Scientist: The target is a dihydrodipicolinate synthase family protein from Enterococcus, and we have one starting binder.
Target sequence: MKMKLNGIYAAMLTPLTEEGGIDVSALKRMVDFYIEKNITGLFAVSSVGEAAHFDVKEAQTILETVKAASAGKLQLFAGVTATTSSKAIEVGKIAEGFGYDGIVSAPPYFYQPSDDAILAYFEDINTHVDLPMIVYNVPLFAPVLSKELLMSVAKLDKVIGVKESSGNLVDVLHILDMLEDEKLETSFLIGREEMYLSSLLAGADGCMVATAGIVPEAYQKIEELYLAGKINEAVQVQKVILPLLRECFKVNFPAGFKIALAARGLDTPVYVKRKLSEQEQQDLARSEETIKQEVARILTFVGNY
Starting binder sequence: MSDKWEYLVKDRSGEIVDISPDPDYANAAAQRYAEAHGEPPPDADGASRAQRAARRLFARKYYFVTPRRRR

The predicted pose of the binder on its target:
Amino acid sequence: MKMKLNGIYAAMLTPLTEEGGIDVSALKRMVDFYIEKNITGLFAVSSVGEAAHFDVKEAQTILETVKAASAGKLQLFAGVTATTSSKAIEVGKIAEGFGYDGIVSAPPYFYQPSDDAILAYFEDINTHVDLPMIVYNVPLFAPVLSKELLMSVAKLDKVIGVKESSGNLVDVLHILDMLEDEKLETSFLIGREEMYLSSLLAGADGCMVATAGIVPEAYQKIEELYLAGKINEAVQVQKVILPLLRECFKVNFPAGFKIALAARGLDTPVYVKRKLSEQEQQDLARSEETIKQEVARILTFVGNY
Amino acid sequence: MSDKWEYLVKDRSGEIVDISPDPDYANAAAQRYAEAHGEPPPDADGASRAQRAARRLFARKYYFVTPRRRR
């Protein structure tokens, strides 16, 4: 099966009530916003969406809400990464039951499995979940998929794509070349905002990133300019995003991104699942105004460009 | 995927404009339909991966493909 993944996918934040529950009303407003902005699709129960902090019932609530609000107007992918394949399969079957277009899984986190154990994890999911799969390399949060292991996983019959978030352009170039050399029809989505333009030039099919869910206009402008052959102009749009990212990474992940989303006027909350330390709260307070200013600066730049 | 799947070509409003059991047909149809909306990036024999991806990015602005389980 060769469903193609192309364009701009938002790795979704998960809006929470102050008490830590899923803010279903805010989640619906986010999905409405993404439909309005003509984003290609959504990655729900994502890393930036605090997936590791949710139980299966919470994941089910998120997936059900996003599916219903999308009204068939977006491609939908469900995050299923877990410490065991049986847990990933449980969430994958929930996504299958809601009619999601596919699943996304990184390698099993916490323990450090061998390469053959990582392959077995993906093989088990591939056997038991009847949905296309995106394989997600995110060394910040999960065991590394070397480019050789990634190619082995990409040959599984339900794997249709890769989300590459290592930040290693050398590996990105080799993986894209190896996919072509082996004639694999695997789609490639960059998962690092900083590398969208460079990955397009190297042959990527699009992006799947957090800030595409915050300032999609900037990613759409990069794509528009790239397709028009206006590379120097696309570089300027790519650069305008960078200060927002630097500020968001000074603070709790993903609290900085939630502040950035709140600057879009959707009345989305900024609470995170885990309790923040006093220092983390102070750091967030110091960055809050700058984050909001950077969102506004990006939108002003893109709107006049 | 298996014989139990079909592939929907949808416009950006979510309207189904074509259906096929063949995902290659559906992907090609999306590209073909998108040509009515503007001039796509060039398509030449021996096109690079980046050139093929750019044509798909052009098409995606107007159409997308998603699977559906057959009744």
The structures here are computed models, and the binding effects, however plausible, are predictions that no experiment has tested. The first variant carries two mutations in the binder: R12E, in a loop, and F64L, in strand 3. How does it fare?

Colleague: It is expected to be a much weaker binder than the starting design, which stays as the baseline. In that baseline, the binder's R12 hydrogen-bonds to the target's N38 and to the backbone of I39, and also rests against N38. F64 lies against the target's K73 and Q75. The variant has no dependable modelled placement, so we can't read what E12 or L64 would touch. R12E reverses a charge and F64L removes an aromatic ring, and either could plausibly hurt, but the pair doesn't say which matters more.

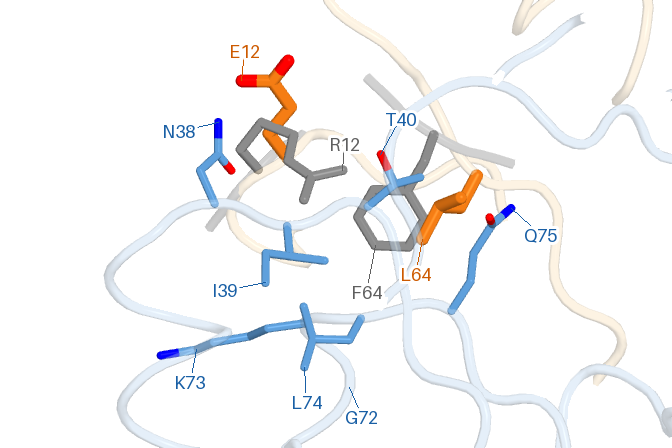
R12E and F64L laid onto the earlier design's pose, near the target's N38, I39, T40, G72, K73, L74 and Q75; old side chains are gray, new ones orange and target residues blue. The close-ups each come from a single predicted structure, whose polar contacts are dashed; the discussion ignores those that don't recur across predictions.

Scientist: What if position 12 becomes neutral instead? The next variant has R12N, together with S13A right beside it in the same loop.

Colleague: By the model, it is far less likely to bind than the baseline, so the starting design is kept. The baseline's R12 has the N38 and I39 contacts I described, while S13 only grazes the target's K73. Again the model can't place the variant reliably. Asparagine is polar but shorter than arginine and uncharged, so it may fail to replace what R12 does. That would also fit the R12E result, though both variants carry a second mutation.

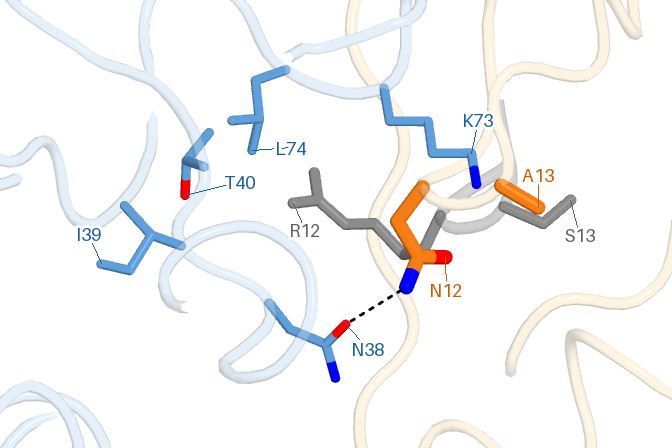
R12N and S13A, with the target's N38, I39, T40, K73 and L74.

Scientist: Now a single mutation in helix 2: L57K. A lysine there could reach further than leucine. Does it help?

Colleague: No, it is predicted to be severely damaging, and the baseline doesn't change. L57 sits against the target's N6 and L227, a partly greasy spot. The lysine variant gets no trustworthy pose, so its new contacts are unknown. A likely reason is that a charged side chain is a poor substitute for leucine beside L227. Since this mutation comes alone, the predicted loss belongs to it.

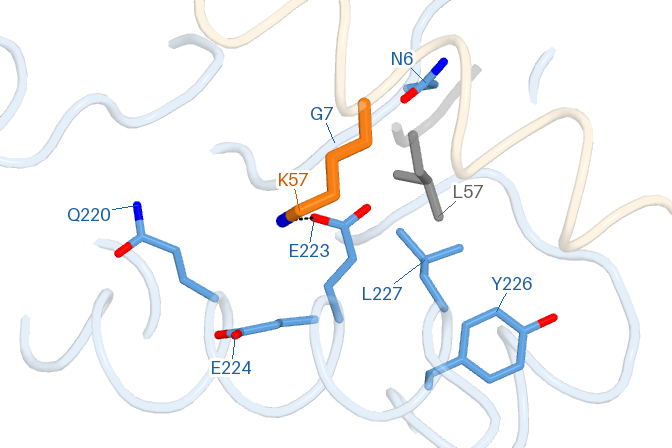
L57K, with the target's N6, G7, Q220, E223, E224, Y226 and L227.

Scientist: Over to strand 3, with T66S. That only trims a methyl group and keeps the hydroxyl. Is it enough to matter?

Colleague: Predicted binding is improved, and T66S becomes the new baseline. Both T66 and S66 hydrogen-bond to the target's D101, so the direct contact is kept. The differences appear elsewhere in the binder: W5 gains a hydrogen bond to the target's D130, and D24 gains one to the backbone of M1. Those gains may account for the better score, but the contacts at position 66 itself don't explain it.

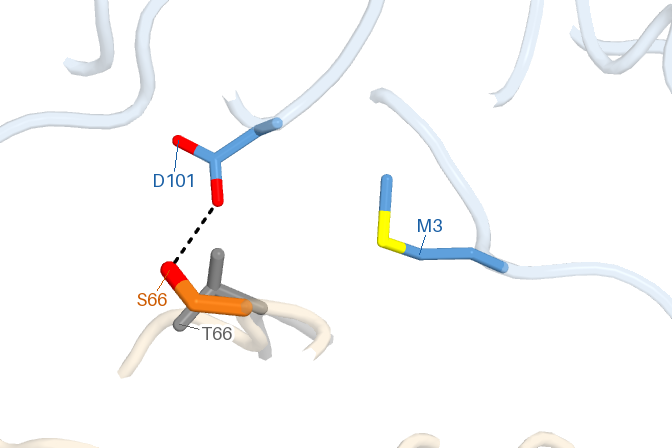
T66S, with the target's M3 and D101.

Scientist: Next is N27Y, in helix 1. Tyrosine is much larger than asparagine, and it brings a ring.

Colleague: The N27Y variant scores below the baseline and isn't carried forward. N27 hydrogen-bonds to the backbone of the target's K2 and touches K4. Y27 covers more, reaching M1, M3 and K4, with a hydrogen bond to the K4 backbone. Meanwhile W5 loses its hydrogen bond to D130, R12 loses the one to N38, and F64 no longer meets L74. The extra local contact may simply not repay those losses.

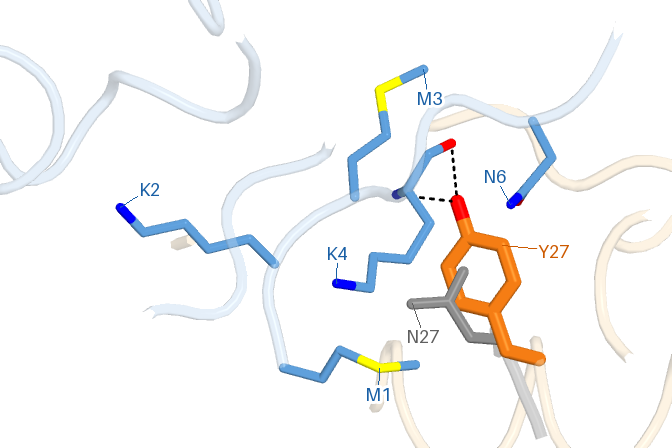
N27Y, with the target's M1, K2, M3, K4 and N6.

Scientist: Position 66 again, this time S66K. The target's D101 is acidic, so wouldn't a lysine pair with it?

Colleague: It does pair in the model, yet the variant is expected to be a weaker binder, and S66 stays. K66 replaces the serine's hydrogen bond with a salt bridge to D101, and adds a hydrogen bond to the backbone of the target's L74. But W5 loses both its hydrogen bond to D130 and its packing there, and R12 trades the backbone of I39 for that of N38. One possible reading is that the bulkier lysine costs more at its neighbors than its charge brings in.

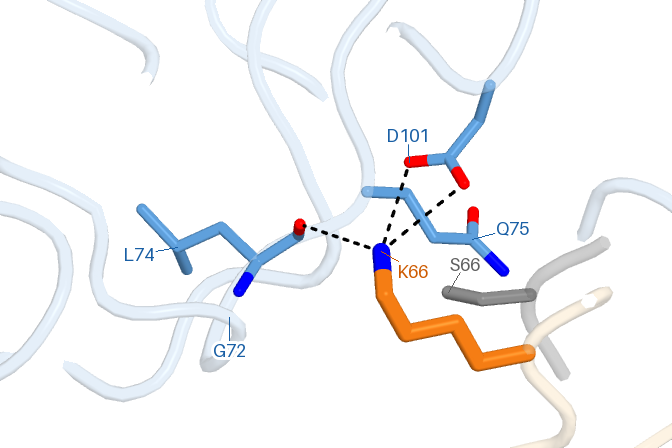
S66K, with the target's G72, L74, Q75 and D101.

Scientist: Staying in strand 3, two mutations come together: V65I and R69K. Both look conservative, one greasy for greasy and one positive for positive.

Colleague: This variant is more likely to bind, by the model, and both mutations enter the baseline. I65 keeps what V65 had, namely contact with the target's M3 and a hydrogen bond from its own backbone to Q75. The clearer change is at 69: R69 has only marginal contact with the target's E96 and D130, whereas K69 forms salt bridges with both. Y7 also gains contact with M3, and P67 with P132, while W5 and D24 lose their hydrogen bonds to D130 and the M1 backbone. The new salt bridges may help, but the mutations aren't separated, so V65I could contribute too.

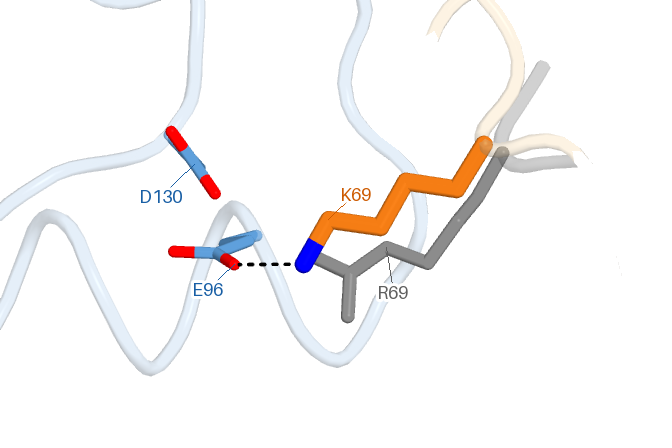
R69K, with the target's E96 and D130.

Scientist: Back to helix 2, with A50Q and K61R. The glutamine gives position 50 more to work with.

Colleague: Predicted binding is essentially unchanged, so the baseline stays as it is. A50 lies close to the target's L200, L201, G203 and Y226 without doing much. Q50 makes firmer contact with L201, G203 and Y226, and adds a hydrogen bond to Y226. At 61, the hydrogen bond to N38 comes from the binder's backbone, and it survives the swap from lysine to arginine. Why the additional contacts at 50 bring no predicted gain isn't clear from the model.

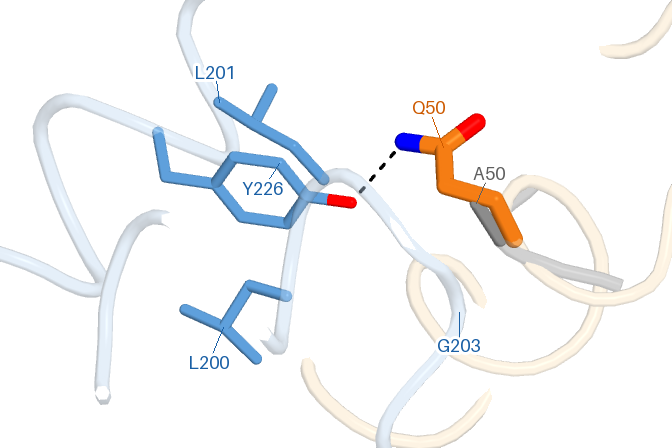
A50Q, with the target's L200, L201, G203 and Y226.

Scientist: Now two leucines at once: K10L in strand 1 and P23L in helix 1.

Colleague: That pair is predicted to be highly damaging, and neither mutation is kept. In the baseline, K10 hydrogen-bonds to the backbone of the target's G72, and P23 rests against M1 and K2. The model finds no reliable arrangement for the variant. Leucine's side chain can't form a hydrogen bond, so losing K10's contact is a plausible part of the problem, but P23L could be responsible as well.

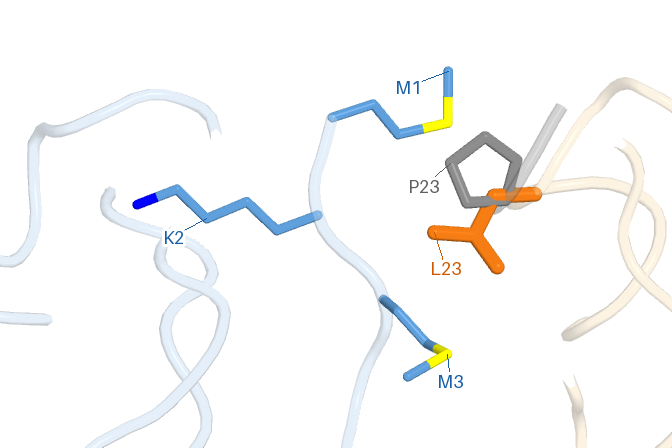
P23L, with the target's M1, K2 and M3.

Scientist: F58Y, in helix 2, adds just a hydroxyl to the ring. What happens?

Colleague: The mutation is predicted to be tolerated, with no real change in binding, and F58 stays in the baseline. Phenylalanine and tyrosine alike make only slight contact with the target's L227. With so little at stake at this position, a near-neutral result is unsurprising.

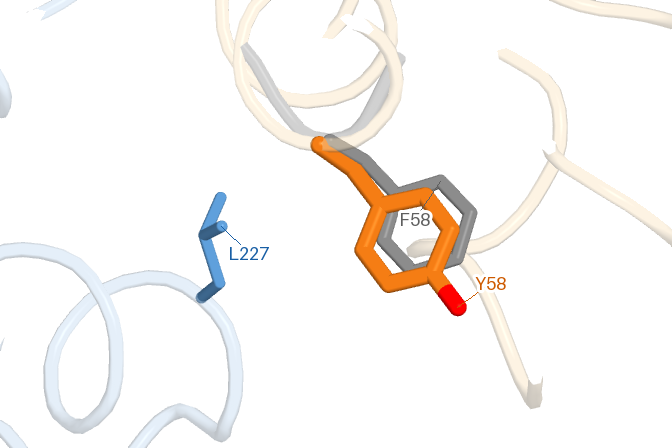
F58Y, with the target's L227.

Scientist: Another pair: K4R, in the loop near the binder's start, and A53S in helix 2.

Colleague: Together they are predicted to be advantageous, and the variant becomes the baseline. K4 has no steady contact with the target, and R4 manages only a faint one with D130. Position 53 changes more. A53 just sits against the target's D205, while S53 keeps that contact and adds hydrogen bonds to N6, D205 and the backbone of A204. W5 also regains its hydrogen bond to D130, and K69 now lies against E96. The small polar serine looks like the likelier contributor, though K4R is not tested apart from it.

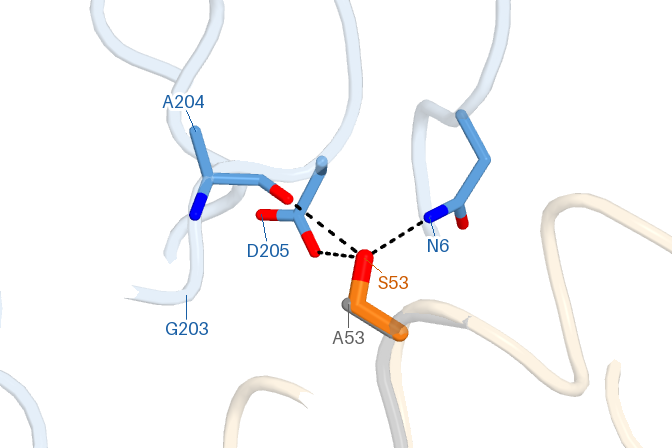
A53S, with the target's N6, G203, A204 and D205.

Scientist: The next variant takes position 53 back to alanine, S53A, and adds R49N one turn earlier in the same helix.

Colleague: It scores below the baseline, so R49 and S53 both remain. R49 has a rich set of contacts: a salt bridge with the target's D205, hydrogen bonds to the backbones of T186 and G203, and packing against L176 and G203. N49 has only E180, which it touches and hydrogen-bonds to, and R52 loses its own salt bridge with E180. A53 keeps its contact with D205 but none of the serine's hydrogen bonds, while L57 picks up contact with G7. Losing arginine's charge and length probably hurts, but S53A may share the blame.

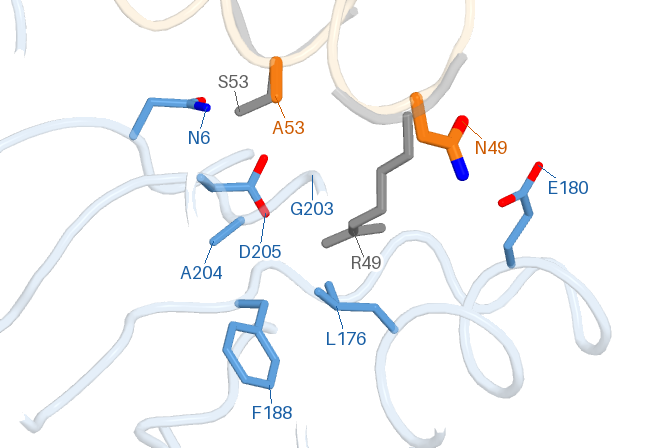
R49N and S53A, with the target's N6, L176, E180, F188, G203, A204 and D205.

Scientist: P67E is a single mutation in strand 3. Does a charge fit there?

Colleague: Apparently not: the variant is expected to be a far weaker binder, and P67 is kept. P67 lies against the target's M3, D101 and P132. E67 stays near P132, and its backbone hydrogen-bonds to D101, but the contact with M3 is gone and W5 no longer meets P132. A negative side chain close to the acidic D101 is probably unfavorable.

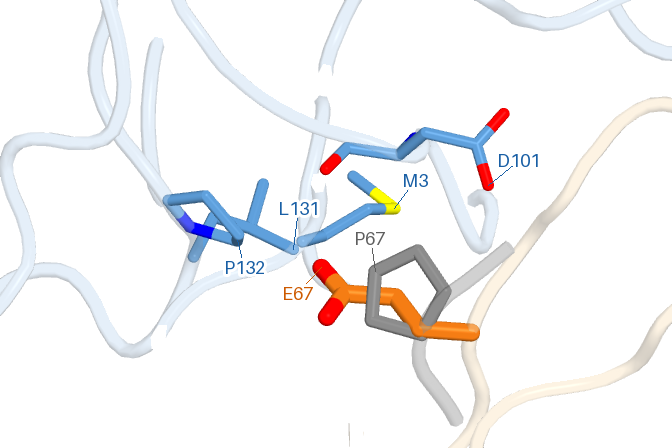
P67E, with the target's M3, D101, L131 and P132.

Scientist: And a greasier pair, S13V in the loop and A50L in helix 2?

Colleague: Predicted binding is reduced, and the baseline keeps S13 and A50. V13 grazes K73 just as S13 does. L50 settles against L201, but the lighter contacts with L200, G203 and Y226 disappear. Nearby, R49 loses its packing on G203 and S53 its packing on D205, although S53's backbone gains a hydrogen bond to N6. Farther off, K69 no longer rests against E96. The larger leucine may disturb its helix neighbors, but with two mutations that stays tentative.

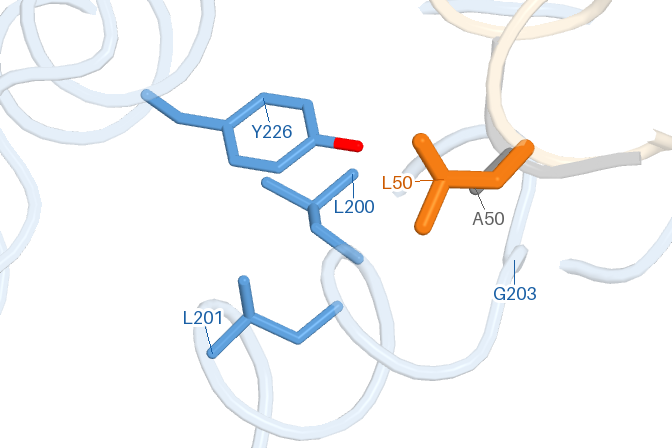
A50L, with the target's L200, L201, G203 and Y226.

Scientist: So which design comes out on top?

Colleague: The variant that brought in K4R and A53S. It also carries T66S, V65I and R69K, and it is predicted to bind far better than the starting design.
Final binder sequence: MSDRWEYLVKDRSGEIVDISPDPDYANAAAQRYAEAHGEPPPDADGASRAQRSARRLFARKYYFISPRKRR

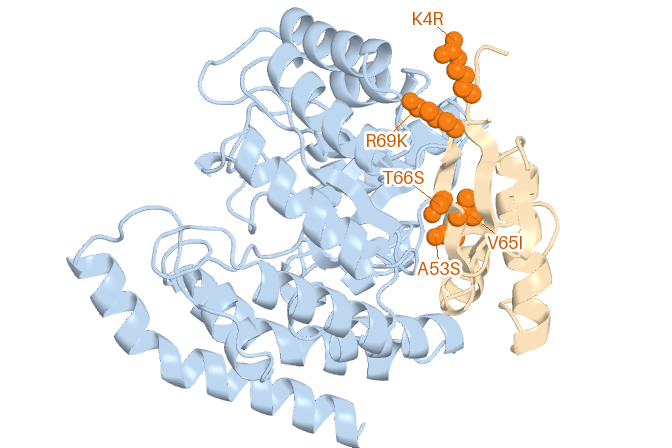
The whole final complex, with the target in pale blue, the binder in pale orange, and the side chains that differ from the start as orange spheres.

Scientist: What does this target want from a binder, then?

Colleague: The predictions favor positive side chains facing its acidic residues. In the final model, R49 pairs with D205, R52 with E180 and K69 with E96. Arginine at 49 and lysine at 69 are the better-scoring choices, though each was tested alongside another mutation. R12, which reaches N38 and I39, also looks worth keeping: both replacements scored far worse, again in pairs. K10 and P23 call for similar caution.

Charge doesn't suit every position. L57 should stay greasy against N6 and L227, and P67 should not become glutamate beside D101. Both of those rest on single mutations. At 66, a small serine is favored over threonine and over lysine, even though lysine forms a salt bridge. Serine at 53 looks useful for its hydrogen bonds, but it was never isolated.

Bulk deserves care too. N27Y gains local contacts and still scores worse, and A50L does no better in its pair, so it pays to check what a larger side chain costs its neighbors. F58 appears to have room for change, but little to offer. W5, touching D130, L131, P132 and K158, seems central in the model, yet it was never varied, so its importance remains a guess.